# Minibinder design review: DUF2057 domain-containing protein

The target was the DUF2057 domain-containing protein from Ferrimonas balearica.

Target sequence: MKTLTAIAATLTLFASLSQAAEIQLDRNLTLLSHNGEAHTQYGGELDLAAGKQVLELRYNAIFQLSAEDHESVLSPAFYLVFDASDEGQYQLSWPEVNTLSDAKKRAAEPVVTLSNAEGDAIPFELQSHDQLIYQLLLSQTR

Starting binder sequence: STVVWIDEEDNPYLMRGGMPPFNIRVLLSHLNRREKRLFGELLQEFLEANGYENEDDLPLEDYEDDEEFLEALKRRLRRRRRQQ

Structure prediction before any mutation:
């Protein structure tokens, strides 16, 4: 084992990886893709690169209507777009919804809260499929 | 501006509109027929504007099969890379 060589290579790799950011997804949010790569994940922690991030998400909640009856509420897929800072730590939350009716309304118009470890609100955009496709294919943005 | 390339694993990517790179195979899987035609037109215009050679292949917007689309795109991108 070339101890000095291994340490130097390891430190170089760790320095590159140590600039990664992280986001904690609400348990009711399902990740479907990350930056155009298919990636299914049910809540939990996701590693991010620094820079602009695009998360394809879906809200999924189960409401117990009776001991023998329940209903799932699903949103269409929507996209969270935000800029992650180096080593940033983020929390993505779905506002608490107490009734099935409110859940269905909220799923039709997704709303999220994005914050960092200090509790600061982080700027973001939510985009529908059509809005994302427009931005990628038709807009003349820089 | 628009940037299109093939990575080390032969996956084509699109970066446009200030967005991060998107894997084109995955992007295609999310598009309906009309959107795929618009996407093909975008990529065709990009290739022509950047001097990529057009051989006997169809314009990208005329491919209906995703795999044929992807292979046609990659052939044109490789051709420019080989000539540099």
């Amino acid at each position: 084992m070339k101890t000095l060589t291994a340490i130097a290579a390891t430190l170089t790799l760790f320095a590159s990886l140590s600039q990664a950011a992280e986001i904690q997804l609400d348990r009711n949010l399902t990740l479907l893709s990350h930056n155009g790569e298919a990636h299914t994940q049910y809540g939990g922690e996701l590693d991010l690169a620094a820079g602009k991030q695009v998360l394809e998400l879906r809200y999924n909640a189960i409401f117990q209507l009776s001991a023998e009856d329940h209903e799932s509420v699903l949103s269409p897929a929507f996209y969270l777009v935000f800029d992650a800072s180096d080593e940033g730590q983020y929390q993505l939350s779905w506002p608490e919804v107490n009734t099935l009716s409110d859940a269905k309304k909220r799923a039709a118009e997704p709303v999220v809260t994005l914050s960092n470890a200090e509790g600061d609100a982080i700027p973001f955009e939510l985009q529908s499929h059509d809005q994302l496709i427009y931005q990628l294919l038709l807009s003349q943005t820089r | 501006s628009t940037v299109v390339w093939i990575d080390e694993e032969d996956n084509p990517y699109l970066m446009r509109g200030g967005m991060p790179p998107f894997n084109i195979r995955v992007l295609l899987s999310h598009l309906n027929r009309r959107e795929k035609r618009l996407f093909g037109e975008l990529l065709q215009e990009f290739l022509e504007a950047n001097g990529y050679e057009n051989e006997d292949d169809l314009p990208l917007e005329d491919y209906e099969d995703d795999e044929e689309f992807l292979e046609a795109l990659k052939r044109r991108l490789r051709r420019r890379r080989r000539q540099q």

All structures and binding outcomes here were predicted by computation, and none was measured.

1. P20I, in a binder loop, scored below the parent sequence. The proline had rested against target N35, K52 and V54, whereas the isoleucine variant could not be placed reliably. Proline restricts the backbone, so its ring may have held the loop in a shape suited to this patch.

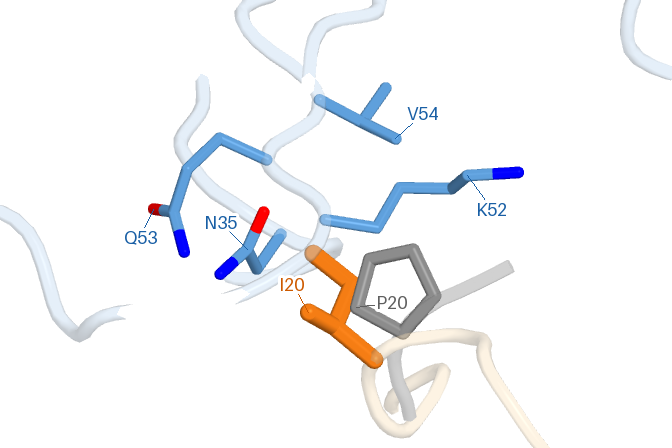
P20I overlaid on the parent pose, with the old side chain in gray, the new one in orange and target N35, K52, Q53 and V54 in blue. The close-ups each come from a single predicted structure, whose polar contacts are dashed; only those that persist from model to model count as bonds in the text.

2. F39H, in the binder's second helix, was predicted to be harmful. Phenylalanine had packed against target L137, and with histidine the binding mode became uncertain. A smaller, more polar ring was probably a poorer partner for leucine.

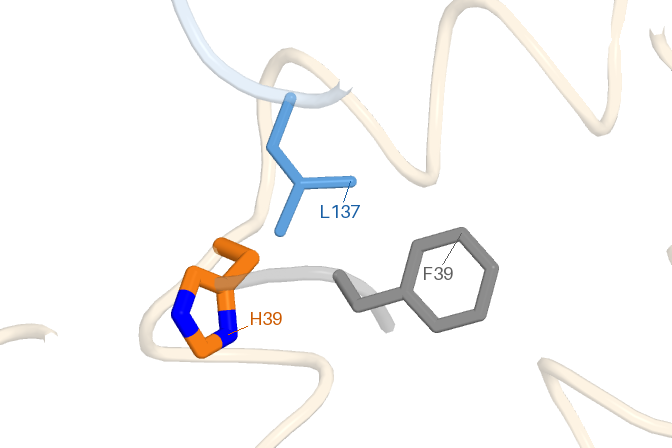
F39H overlaid on the parent pose, beside target L137.

3. Predicted binding was weaker with P20T. No dependable model emerged to show whether the loop still reached target N35, K52 and V54. Polar threonine and nonpolar isoleucine had both fallen short, suggesting that proline's shape mattered more than the polarity of its replacement.

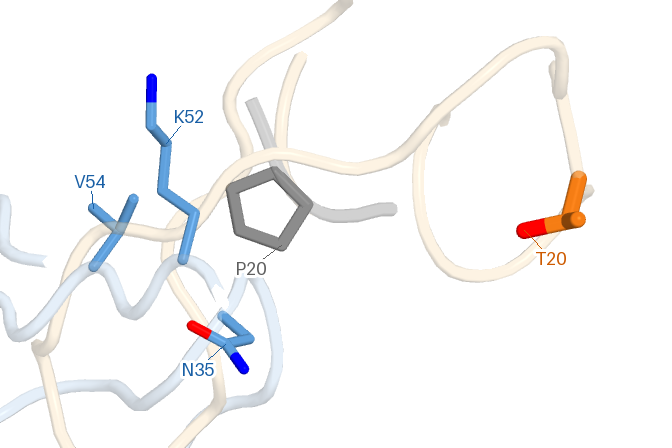
P20T on the parent pose, with target N35, K52 and V54.

4. The loop mutation N23I scored below the parent sequence. Asparagine had lain against target E37 and hydrogen-bonded to it. The variant's placement was uncertain, but an isoleucine side chain cannot donate a hydrogen bond to a carboxylate, which may explain the loss.

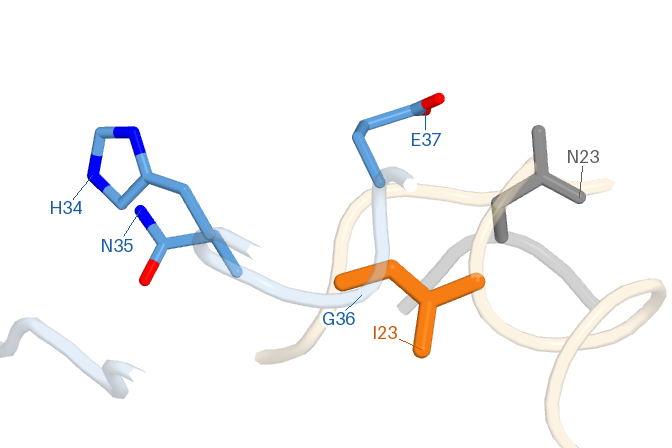
N23I on the parent pose, with target H34, N35, G36 and E37.

5. H30M, in the binder's first helix, made predicted binding much stronger and was carried forward. Histidine had hydrogen-bonded to target E56, while methionine only grazed target S33, E56, Y79, H129 and L132. Elsewhere, binder E35 gained packing against target H129, and binder N23 lost its packing against target E37. A flexible chain may have fitted this mixed polar and nonpolar site better than a rigid ring, though such light contacts did not explain the size of the gain.

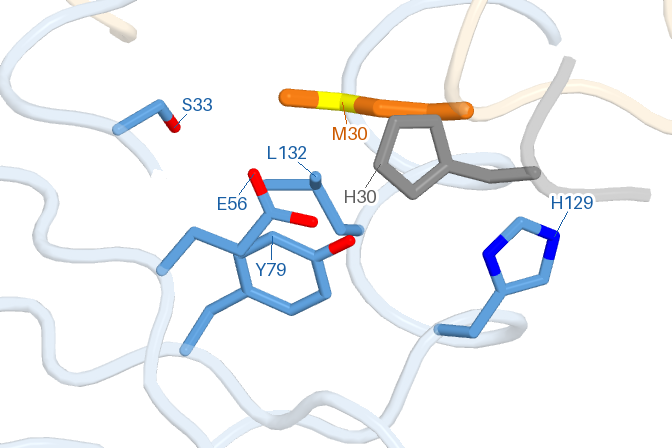
H30M among target S33, E56, Y79, H129 and L132.

6. F46W, in the second helix, was predicted to be harmless, scoring about level with the parent sequence. Neither aromatic side chain made a lasting contact with the target, so the larger ring apparently had little to add or disturb. The parent sequence kept F46.

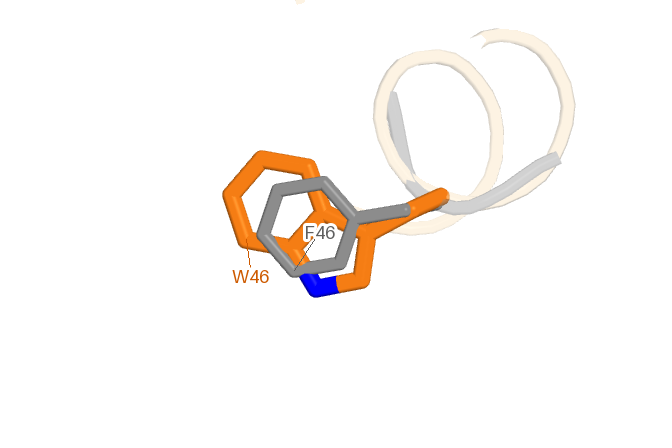
F46W, with no target residue near enough to be drawn.

7. G17I weakened predicted binding. The backbone of this loop glycine had hydrogen-bonded to target Q135, but isoleucine held no consistent contact. Neighboring binder G18 also lost its backbone bond to target K52, although binder L38 gained packing against target L138. A branched residue may have denied the loop a conformation open to glycine.

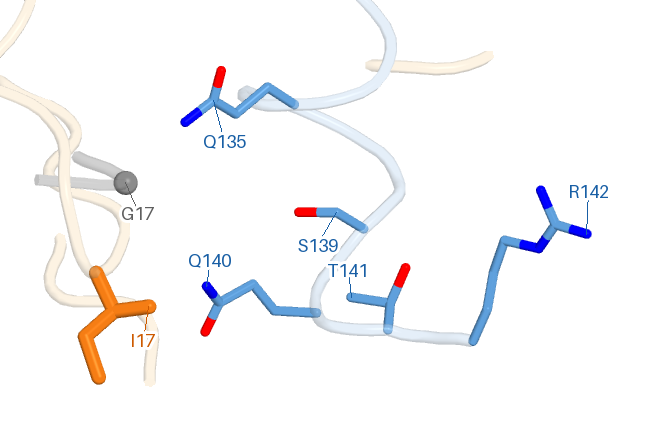
G17I with target Q135, S139, Q140, T141 and R142.

8. R16Q, in the binder's second strand, scored far below the parent sequence. Arginine had hydrogen-bonded to the backbone of target L136, L137 and S139. Glutamine kept only the bond to L136 and leaned on target Q140, while binder L38 picked up target L138. The shorter amide probably could not span the backbone that arginine's long chain and multiple donors had reached.

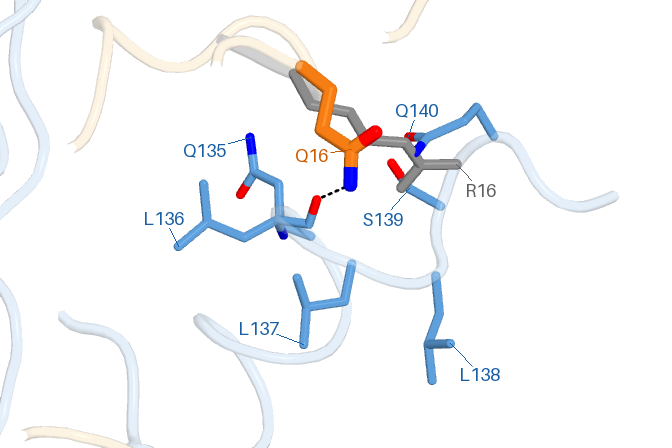
R16Q beside the target stretch from Q135 to Q140.

9. L27I, in the first helix, was predicted to be harmful. Leucine had just brushed target I133 and L136, and isoleucine kept no stable contact. Binder M30, L31 and L38 gained packing against target L132, L137 and L138, respectively, while binder E35 lost its packing against target I133. These mixed changes gave no clear cause, although branching next to the backbone may have suited the helix less well.

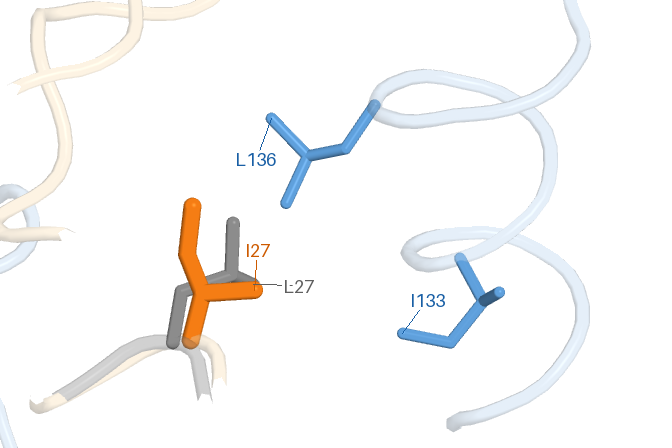
L27I with target I133 and L136.

10. With L31N, in the loop between the binder's helices, predicted binding was much weaker. Leucine had sat against target I133, whereas asparagine found no steady partner and the binder shifted. Binder L14 and R16 gained packing against target L136 and S139, respectively, but hydrogen bonds from binder R16, G17 and G18 to target L137, Q135 and K52 were lost. The leucine probably served as a hydrophobic anchor.

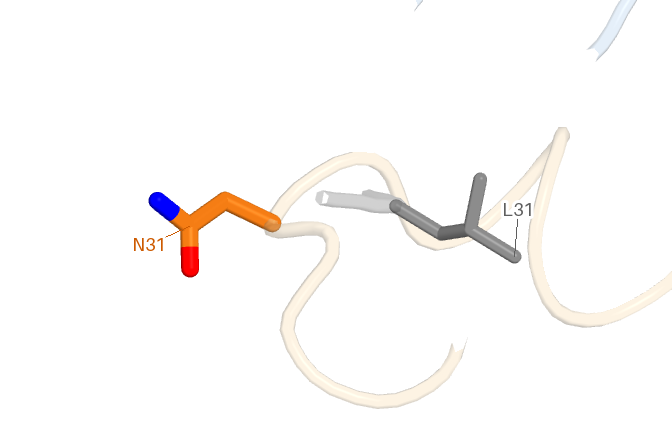
L31N with the parent binder overlaid on the new pose and no target residue near enough to be drawn.

11. M19K was predicted to be very harmful. This loop methionine had nestled against target V54, L132, Q135 and L136, and the variant yielded no trustworthy pose. Lysine would bring a charge into a largely nonpolar patch, probably at a high cost in lost hydration.

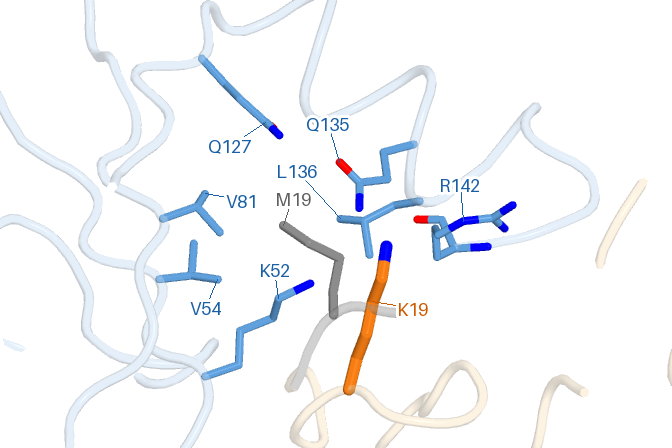
M19K on the parent pose, with target residues including K52, V54, Q135 and L136.

12. P20H scored far below the parent sequence. Proline's contacts with target N35, K52 and V54 gave way to a complex too uncertain to interpret. Histidine's bulk may have added to the cost of freeing the backbone, although the earlier mutations here had been tested on a different parent sequence.

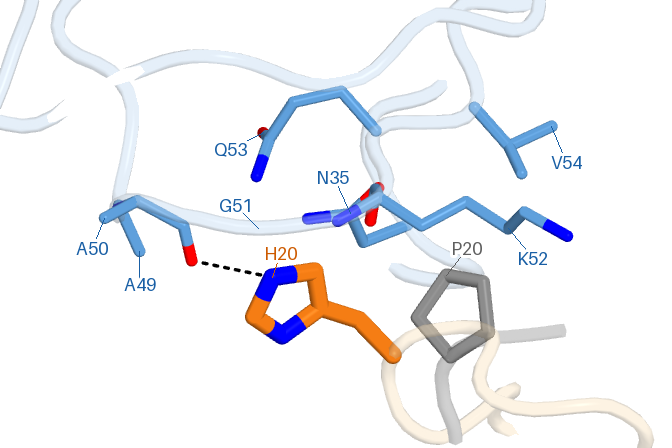
P20H with target N35 and the stretch from A49 to V54.

13. E35P, in the second helix, greatly weakened predicted binding. Glutamate had hydrogen-bonded to target H129 and packed against H129 and I133, despite the nearby negative charge of target D130. The variant could not be positioned with confidence. Losing the hydrogen bond and constraining the helix backbone probably outweighed any relief from repulsion.

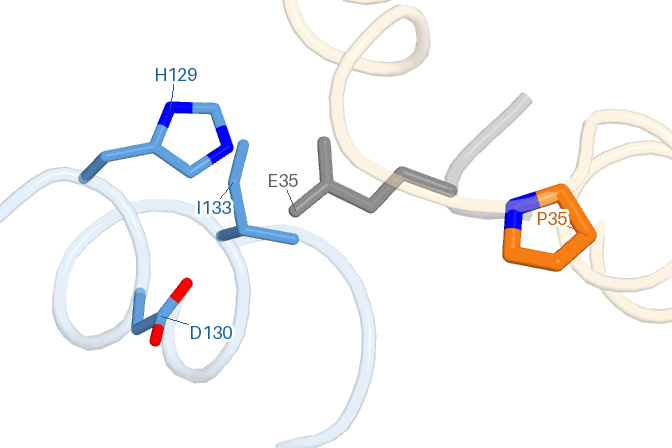
E35P on the parent pose, with target H129, D130 and I133.

14. F39Y was predicted to be strongly harmful. The parent's phenylalanine had lain against target L137, but adding a hydroxyl left no convincing binding mode. Together with F39H, this suggested that the site disfavored polar groups even on an aromatic ring.

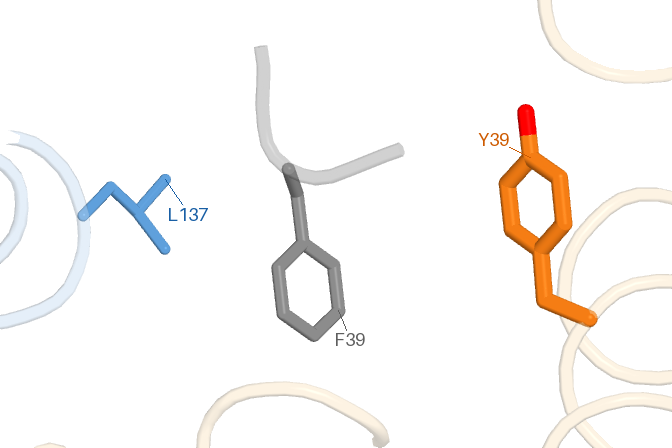
F39Y on the parent pose, beside target L137.

15. Predicted binding fell sharply with M19D. Aspartate is short and charged, a poor substitute for methionine against target V54, L132, Q135 and L136, and the variant's pose was unresolved. Since both charges had fared badly, the likely need was for a nonpolar side chain.

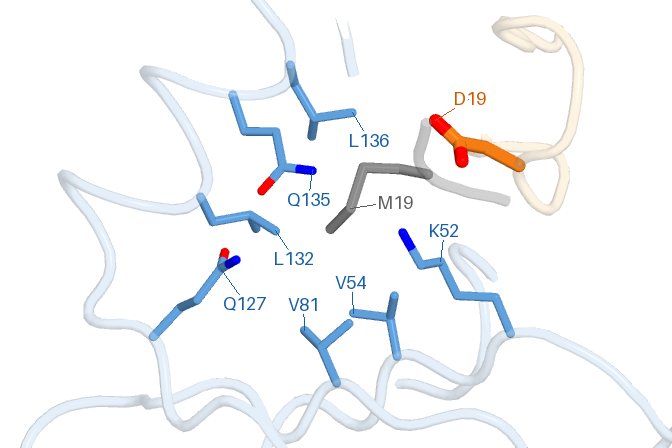
M19D on the parent pose, with target residues including V54, L132, Q135 and L136.

16. L27F scored below the parent sequence. Where leucine had only skimmed target I133 and L136, phenylalanine packed against both and against target L137. The added contacts did not explain the decline. As with isoleucine, the side chain's shape may have fitted the binder less well.

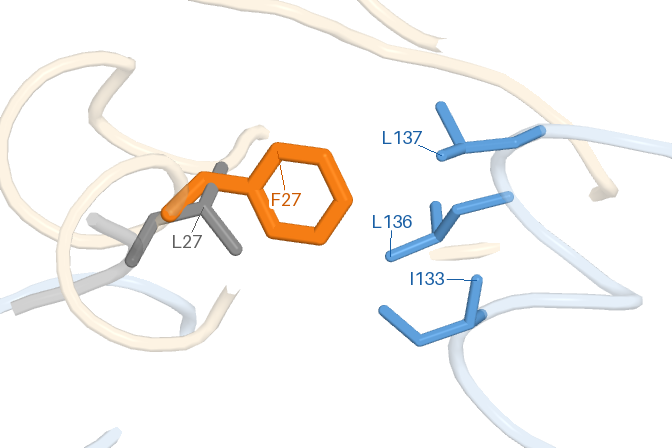
L27F with target I133, L136 and L137.

17. M30Q was predicted to be helpful and was kept. In place of methionine's glancing contacts, glutamine packed against target E56 and hydrogen-bonded to it. The binder shifted, its T2 bonding to the backbone of target L136 and its L14 meeting target L136 and L137. Binder R16 lost its bonds to the backbone of those leucines, and binder G17 lost its bond to target Q135. Histidine had also bonded to E56, so glutamine's advantage may have come from pairing that bond with a flexible chain, or from the new pose.

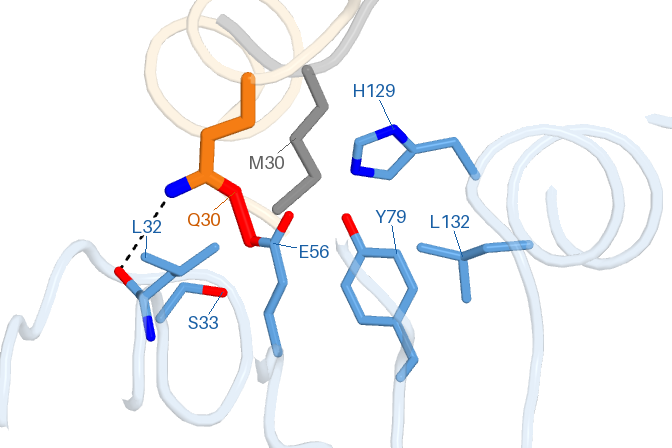
M30Q among target L32, S33, E56, Y79, H129 and L132.

The best design overall differed from the start only by H30Q. Its predicted binding was much stronger than that of the starting design, and its interface was modeled with confidence.

Final binder sequence: STVVWIDEEDNPYLMRGGMPPFNIRVLLSQLNRREKRLFGELLQEFLEANGYENEDDLPLEDYEDDEEFLEALKRRLRRRRRQQ

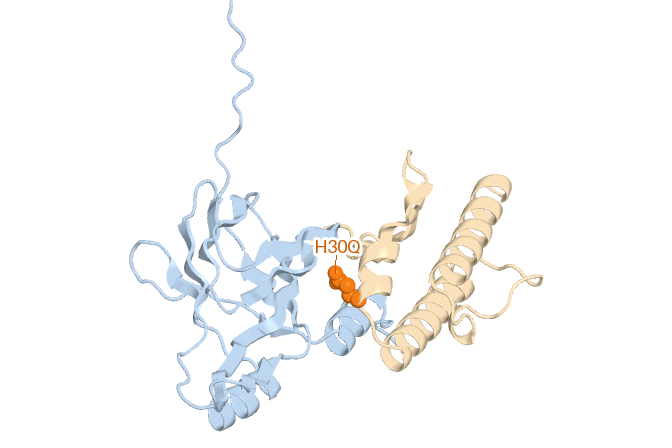
The whole final complex, with the target in pale blue, the binder in pale orange and the H30Q side chain as orange spheres.

The predictions favored a binder that covered the target's hydrophobic stretch from L132 to L137, and nearby V54, with nonpolar side chains. In the final model, binder M19, P20 and F22 met V54, while binder L14, F22, L31, L38, F39, L42, L43 and F46 lined that stretch. Mutations supported keeping methionine at 19, proline at 20, leucine at 27 and 31, and phenylalanine at 39. Position 46 tolerated tryptophan before the pose shifted, and the rest of this group went untested.

Around that core, the predictions favored hydrogen-bonding side chains: binder Q30 for target E56, N23 for target E37, E35 for target H129, and the long R16 for the target backbone. They argued against either charge at 19, polar groups at 31 or 39, histidine at 30, glutamine at 16, isoleucine at 17 or 23, and proline at 35. Extra bulk at 27 added contacts but weakened predicted binding.